Engineer: The target is the enamine deaminase RidA from Streptomyces.

Target sequence: MSQTPVTDHTAHADQRVITNPATLHDPTPFGYSHAVSAPGELVFVGGQYASDATGAPVPGDFAAQVELSLTNLRLALEGVGLGLAHVVRLGSYVVEHDLAKLEVLGKALHAHFGERLPAQTLSGVAALALPGMLFEIDAVAVRPAG

Starting minibinder sequence: SDKESMFYFLREFVKILVKAGMTKKEAKKFMKDQHKAAKVAVGGNGDDADPEEVTVYLMRAVKEQALAVRAANQ

In silico complex, binder last:
């Protein structure tokens, strides 16, 4: 009985260049980088939140919603043949932001992106589109050239 | 909690200082001392210090120390 290994033949080497100038603070405790560049085609990914397949918000605390939102971000990227390694920028939207939520998000970003972190703007907001949403995340990704 | 989150960021700041060239023991001591100083500077007696303001104080201290350590190693 033979098994064919699952190999993504469309996977490309991570071509992102991360720049954190010494003239600025080190952003890595907060889960982001100051500047990220990559050659290729821009892909704008709409806001992902803790939704099920129907679009309904899934109940959960902030950490659970962050994880499901990142799962949904990964699914959106997979739909265009990309992965988290292609993301150059994130926009994060946090209802009633505080230091504990900053930690939760930072840990999740490190877990999902490793050391090669996207650029990011984190915004505290009063509310998001649907009841119960605590977190939303959008992205800009780059499809490598040729 | 705020207290648990502060310890998380303190550990992250230690990593920055180690990367700059401090030993882990030195970096931990520096951050412990700076955390105490930050709470007094921000809250006066330390008990009511705003953890976000404490974090800002620590970010400044870490940047200054990392620069000093790198300069000493050149």
């Amino acid at each position: 009985m033979s098994q064919t290994p699952v190999t993504d033949h469309t996977a490309h080497a991570d071509q992102r260049v991360i720049t954190n100038p010494a003239t600025l603070h080190d952003p890595t405790p907060f889960g982001y980088s100051h500047a990220v560049s990559a050659p290729g085609e821009l892909v704008f990914v709409g806001g992902q939140y803790a939704s099920d397949a129907t679009g309904a918000p899934v109940p959960g605390d902030f950490a659970a919603q962050v994880e499901l939102s990142l799962t949904n971000l990964r699914l959106a990227l997979e739909g265009v043949g990309l992965g988290l390694a292609h993301v150059v920028r994130l926009g994060s939207y946090v209802v009633e932001h505080d230091l504990a939520k900053l930690e939760v998000l930072g840990k999740a970003l490190h877990a999902h992106f490793g050391e090669r972190l996207p650029a990011q703007t984190l915004s505290g907001v009063a509310a998001l589109a649907l009841p119960g949403m605590l977190f939303e995340i959008d992205a800009v990704a780059v499809r490598p050239a040729g | 909690s705020d207290k648990e989150s502060m310890f998380y960021f303190l550990r992250e700041f230690v990593k920055i200082l180690v990367k700059a060239g401090m030993t882990k023991k030195e970096a931990k001591k520096f951050m412990k001392d700076q955390h105490k100083a930050a709470k007094v500077a921000v809250g006066g007696n330390g008990d009511d210090a705003d953890p976000e303001e404490v974090t800002v104080y620590l970010m400044r201290a870490v940047k200054e120390q990392a620069l000093a350590v790198r300069a000493a190693n050149q």

Analyst: All the structures and binding outcomes here are computed predictions, not measurements.

Engineer: The first design makes the change E52W in the binder's helix 3, where the glutamate only grazes target D98 and L99. What happens?

Analyst: Predicted affinity is about the same, so the starting sequence remains the best design so far. The tryptophan lies against target H97, D98, L99 and L102, but the added contact brings no clear benefit.

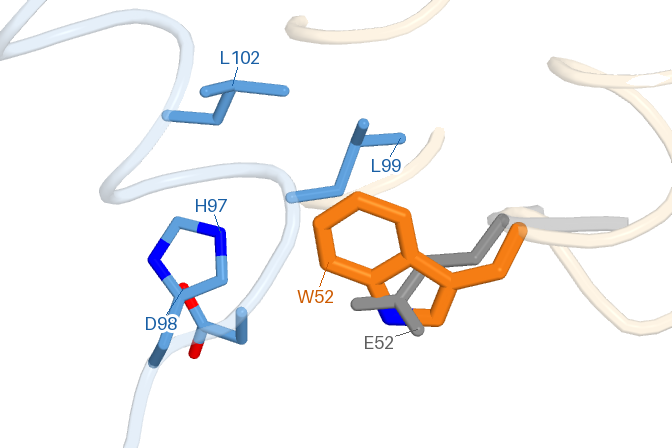
E52W is shown with target H97, D98, L99 and L102, with the old side chain in gray, the new one in orange and target residues in blue. In every panel, a dashed line is a polar contact in that particular model; a bond that most other predictions lack is treated as absent in the text.

Engineer: What about S5A, in helix 1? The serine rests against target L99 and E103 and hydrogen-bonds to E103.

Analyst: It is predicted to stabilize the complex and is carried forward. Alanine loses the hydrogen bond but still touches both residues, and binder E52 settles against target L99. Alanine's preference for helices and its nonpolar methyl group probably outweigh the lost bond.

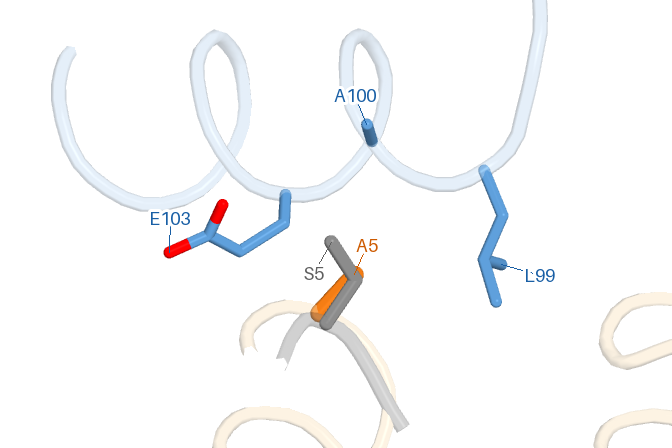
S5A is shown with target L99, A100 and E103.

Engineer: Binder K19 forms a salt bridge with target D26, and binder K63 hydrogen-bonds to the target backbone at A22 and L24. How does K19F+K63Y fare?

Analyst: It severely underperforms in silico, and both lysines stay. The binder can no longer be placed reliably on the target. Losing those polar anchors is a plausible cause, though the effects of the two changes cannot be separated.

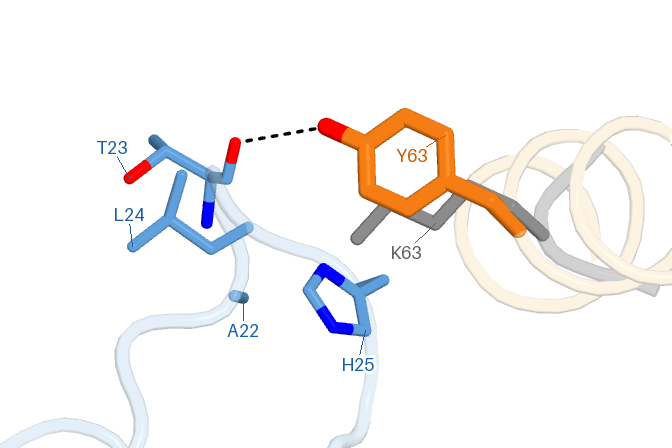
K63Y is shown with target A22, T23, L24 and H25.

Engineer: Binder L10, in helix 1, has no consistent contact with the target. What does L10M do?

Analyst: The design performs about equally in silico, so leucine stays. Methionine finds no lasting contact either, and one hydrophobic side chain seems to stand in for the other.

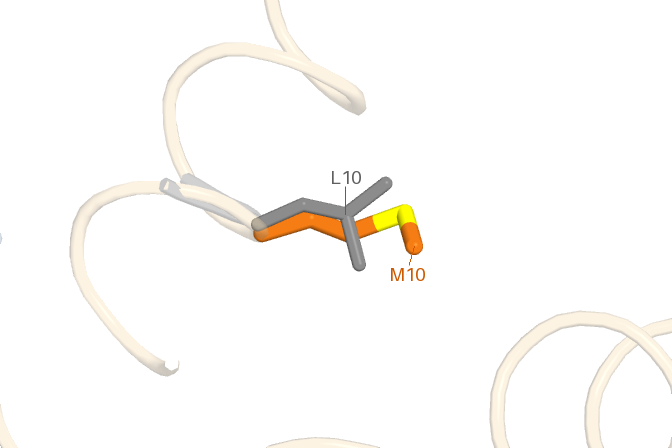
L10M is shown, with no target residue close enough to draw.

Engineer: And A5H, replacing the alanine that sits against target L99 and E103?

Analyst: That is expected to reduce affinity, so alanine is kept. Histidine touches target A100 and E103 but leaves L99, while binder Y8 gains a hydrogen bond to the backbone of target P29. The ring may be too bulky for a spot where the helix approaches the target closely.

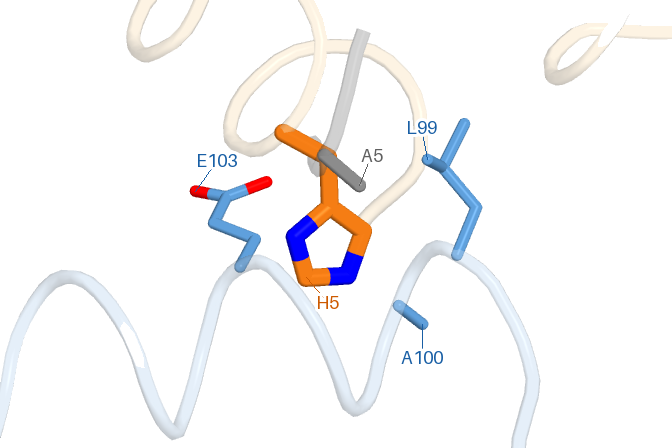
A5H is shown beside target L99, A100 and E103.

Engineer: F7P changes a helix 1 phenylalanine that makes no regular contact with the target. What is the result?

Analyst: It is predicted to destabilize the complex and is dropped. Proline does not engage the target either. Binder Y8 gains a hydrogen bond to the backbone of target P29, but binder R11 comes near target K107, another positive charge. Proline lacks the backbone NH that a helix relies on, so it may distort the helix carrying much of the interface.

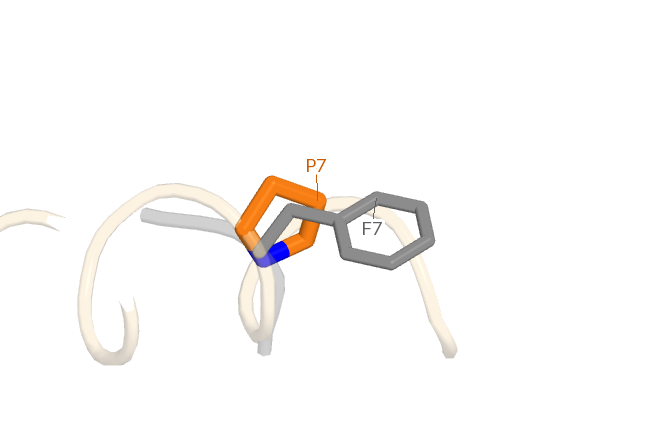
F7P is shown, with no target residue near enough to include.

Engineer: How about F13H? This helix 1 phenylalanine leans on target P29.

Analyst: Affinity is expected to fall sharply, so F13 remains. The prediction settles on no dependable binding position, leaving no new contacts to interpret. A nonpolar ring probably suits the face of the target's proline much better than polar histidine does.

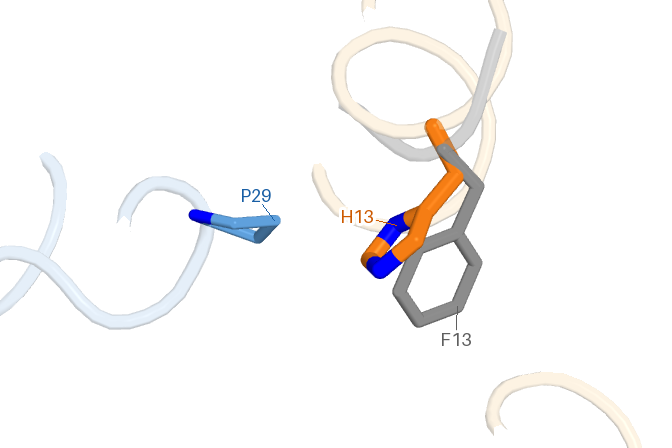
F13H is laid onto the earlier design's pose, beside target P29.

Engineer: Near the start of helix 1, binder D2 only brushes target L99 and A100. What comes of D2N?

Analyst: It outperforms in silico and becomes the best design so far. Asparagine hydrogen-bonds to the target backbone at L99 and A100 and rests against L99. Its amide can donate hydrogen bonds, which charged aspartate cannot, and that likely explains the gain.

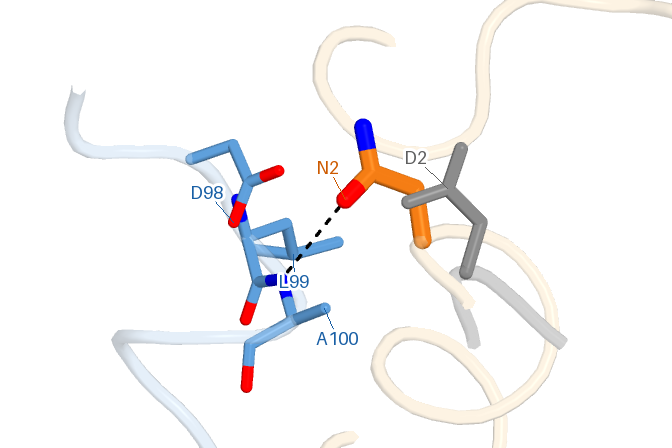
D2N is shown with target D98, L99 and A100.

Engineer: Further along that helix, binder I16 contacts target D26 and P29. What does I16V do?

Analyst: It is expected to enhance affinity and joins S5A and D2N. Valine keeps the same partners, while binder K19 gains a hydrogen bond to target T28 and binder K63 comes against target L24. The smaller side chain may let its neighbours sit more snugly.

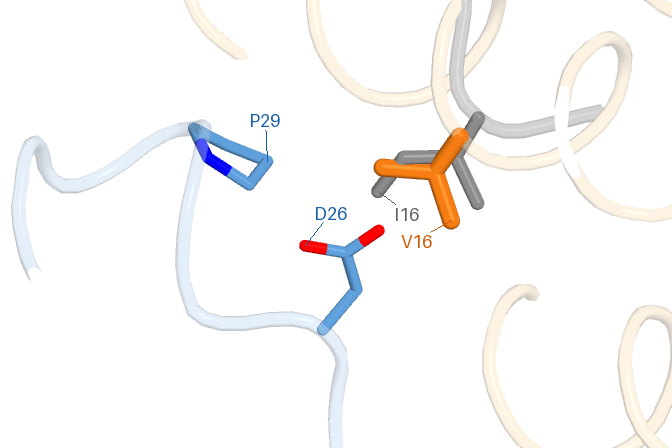
I16V is shown with target D26 and P29.

Engineer: What about L10M on this background, where the leucine still has no lasting target contact?

Analyst: The complex is predicted to be about as stable as before, and the change is left out. The methionine again stays clear of the interface.

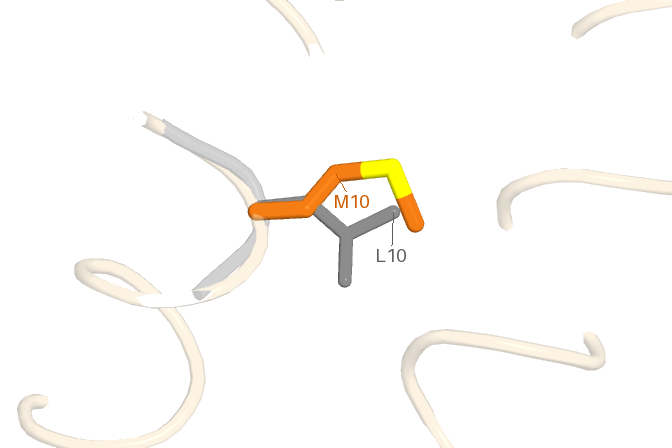
L10M appears without target residues, as none is close enough.

Engineer: Binder M6, in helix 1, has only glancing contact with target L99. How does M6L compare?

Analyst: It is roughly level in silico with the best design so far, so methionine stays. Leucine also just skims target L99, suggesting that neither side chain contributes much there.

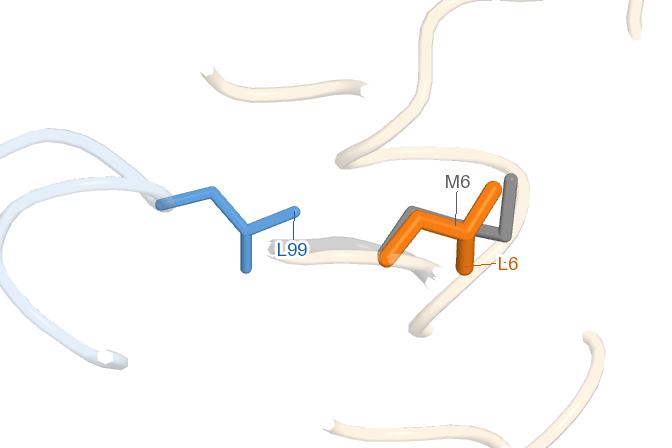
M6L is shown beside target L99.

Engineer: And L10M+L67D? Binder L10 is off the interface, and L67, in helix 3, just reaches target A22.

Analyst: The pair is predicted to stabilize the complex, and both changes are carried forward. M10 still has no regular target contact, and D67 only grazes target A22. Binder K63 now lies against target H25 but loses its hydrogen bond to the L24 backbone. These contacts do not clearly explain the gain. L10M alone is neutral, which hints at L67D, but no design separates that change from a joint effect.

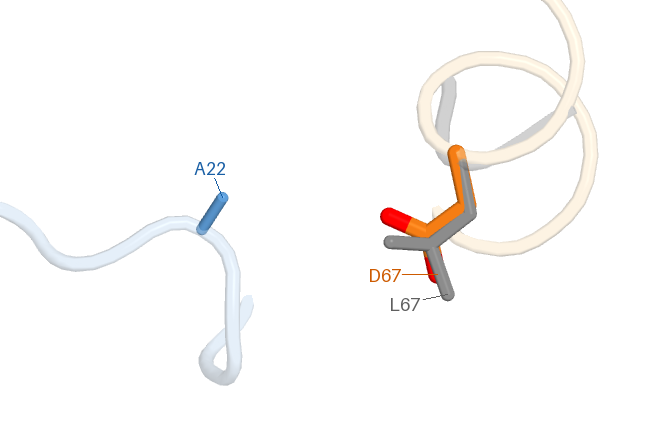
L67D is shown beside target A22.

Engineer: Binder F9, in helix 1, nestles among target P29, F30, L99, L102 and E103. What happens with F9D?

Analyst: It is predicted to destabilize the complex greatly, so phenylalanine is retained. No trustworthy bound arrangement emerges. Aspartate would put a negative charge in a largely hydrophobic patch beside target E103, and it probably cannot fill the space the ring leaves.

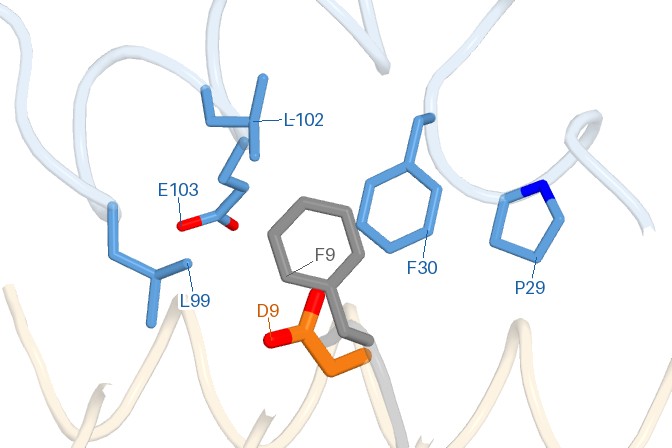
F9D is laid onto the earlier design's pose, among target P29, F30, L99, L102 and E103.

Engineer: What about S1G? The serine sits in a loop at the binder's tip, in faint contact with target A100.

Analyst: Expected affinity hardly moves, and serine stays. Glycine has the same marginal contact, so this side chain seems to matter little.

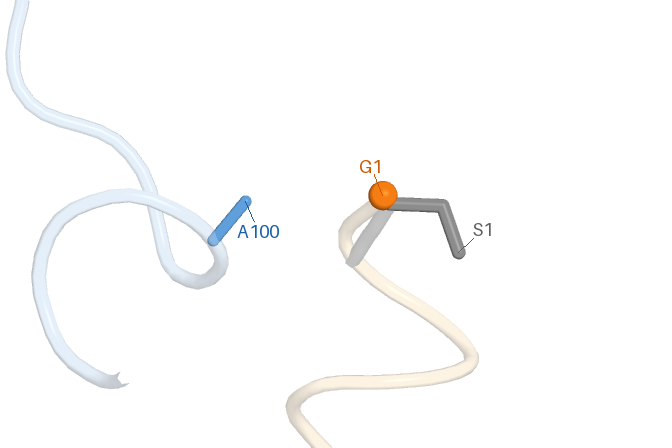
S1G is shown beside target A100.

Engineer: Binder Y8, in helix 1, lies across target E103 and K107. How does Y8Q do?

Analyst: It underperforms in silico by a wide margin and is set aside. The binder's placement becomes uncertain. Glutamine can form hydrogen bonds, but it lacks the broad ring that probably covers the nonpolar stems of those charged target side chains.

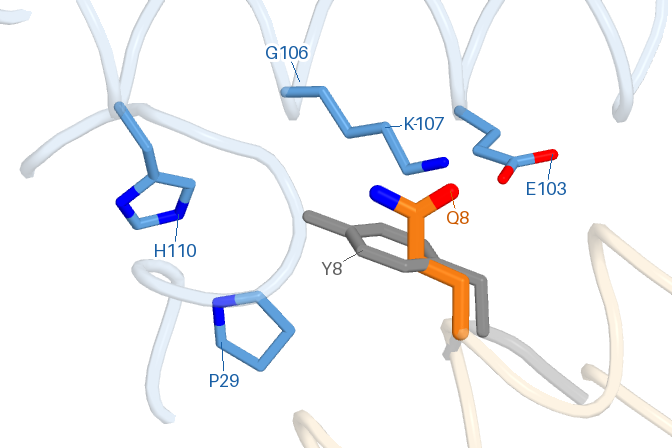
Y8Q is laid onto the earlier design's pose, with target P29, E103, G106, K107 and H110.

Engineer: One helical turn along, binder E12 touches target P29. What is the effect of E12Y?

Analyst: It is expected to reduce affinity, so glutamate remains. Tyrosine keeps the contact with target P29 and also reaches H110, so the contacts alone do not account for the loss. Its bulk, or the removal of the negative charge, may be responsible.

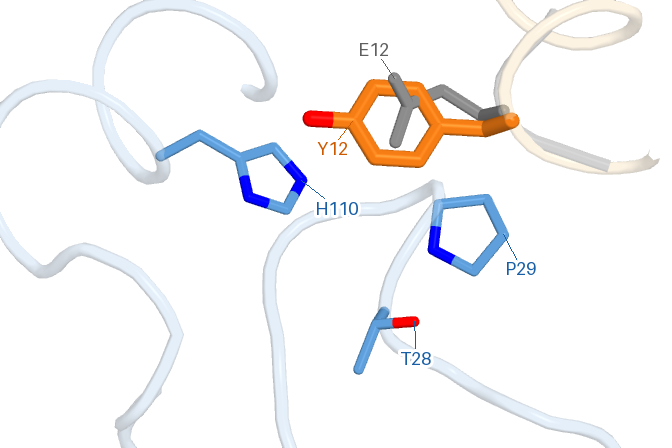
E12Y is shown with target T28, P29 and H110.

Engineer: In helix 3, binder T55 currently rests on target L99. What does T55L give?

Analyst: Predicted stability is essentially unchanged, and threonine is kept. Leucine meets target F30 instead, while binder N2 loses its contact with target L99 and its hydrogen bonds to the L99 and A100 backbone. The gain on one side of the site may offset the losses on the other.

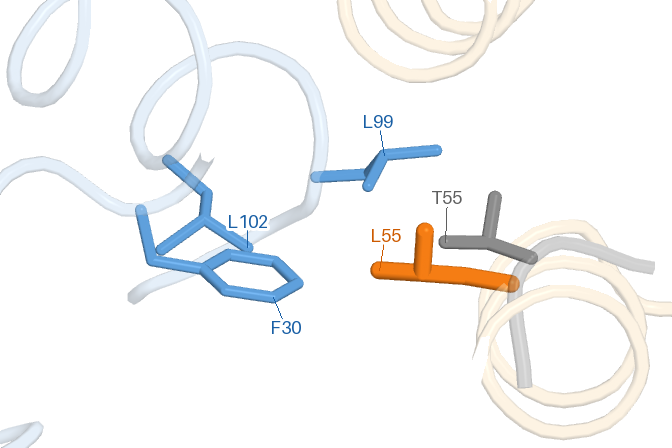
T55L is shown with target F30, L99 and L102.

Engineer: Back at the binder tyrosine that covers target E103 and K107, how does Y8V fare?

Analyst: It is expected to reduce affinity drastically, so Y8 stays. There is no reliable bound structure to inspect. Valine is nonpolar but short, and it is less suited to helices. Taken with Y8Q, this suggests that the position needs the reach and flat surface of the ring.

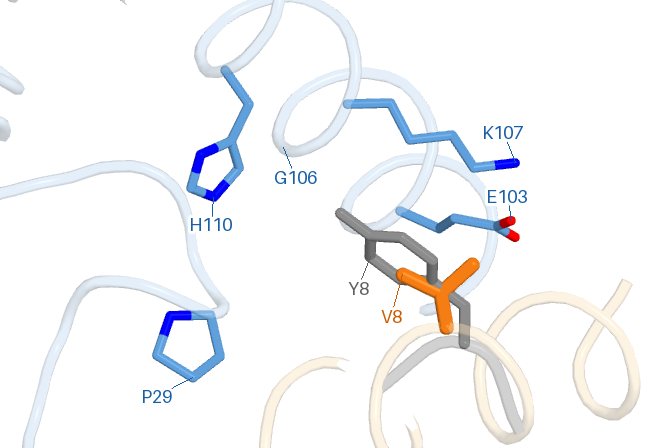
Y8V is laid onto the earlier design's pose, with target P29, E103, G106, K107 and H110.

Engineer: And V16H, where the binder's valine sits against target D26 and P29?

Analyst: It is predicted to destabilize the complex severely, and valine is kept. Histidine touches target D26 and hydrogen-bonds to it, but the P29 contact disappears, as does the salt bridge from binder K19 to D26. The larger, polar ring may displace the lysine while leaving the proline less covered.

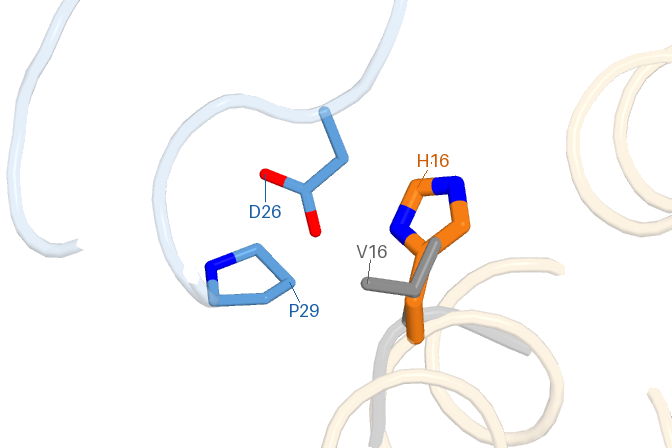
V16H is shown with target D26 and P29.

Engineer: Which design is best overall?

Analyst: The one carrying D2N+S5A+L10M+I16V+L67D. It far outperforms the starting design in silico, and its interface is predicted with confidence.

Final sequence: SNKEAMFYFMREFVKVLVKAGMTKKEAKKFMKDQHKAAKVAVGGNGDDADPEEVTVYLMRAVKEQADAVRAANQ

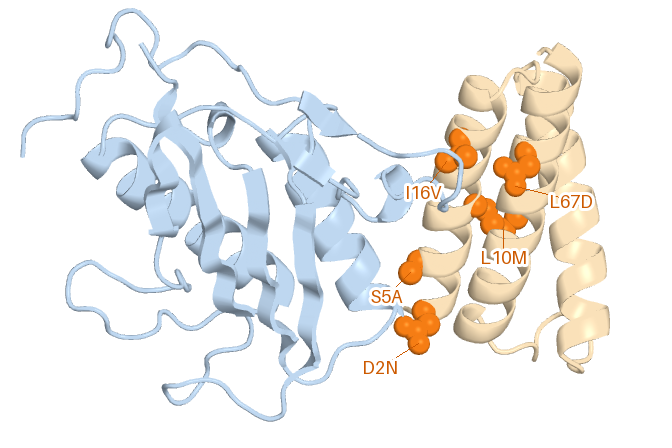
The whole final complex is shown with the target in pale blue, the binder in pale orange and the side chains that differ from the start as orange spheres.

Engineer: So what does this target want from a binder?

Analyst: The predictions favor an aromatic core on the binder's helix 1. F9 spans the target's hydrophobic patch from P29 and F30 to L99 and L102, F13 covers target P29 and F30, and Y8 lies across target E103 and K107. Around that core they favor small nonpolar side chains, with alanine at binder position 5 and valine at 16, and they prefer glutamate to tyrosine at 12.

At the edges, the favored design uses polar groups. Binder N2 hydrogen-bonds to the target backbone at L99 and A100, K19 pairs with target D26, and K63 bonds to the backbone of target A22, although the lysines are only assessed together. Helix 3 adds support through E52 and T55 on target L99 and M59 on target F30, with no predicted advantage from larger hydrophobic residues at 52 or 55.

The predictions argue against trading the core rings for polar or short side chains, putting histidine at 5 or 16, placing proline inside helix 1, or replacing both lysines with aromatics.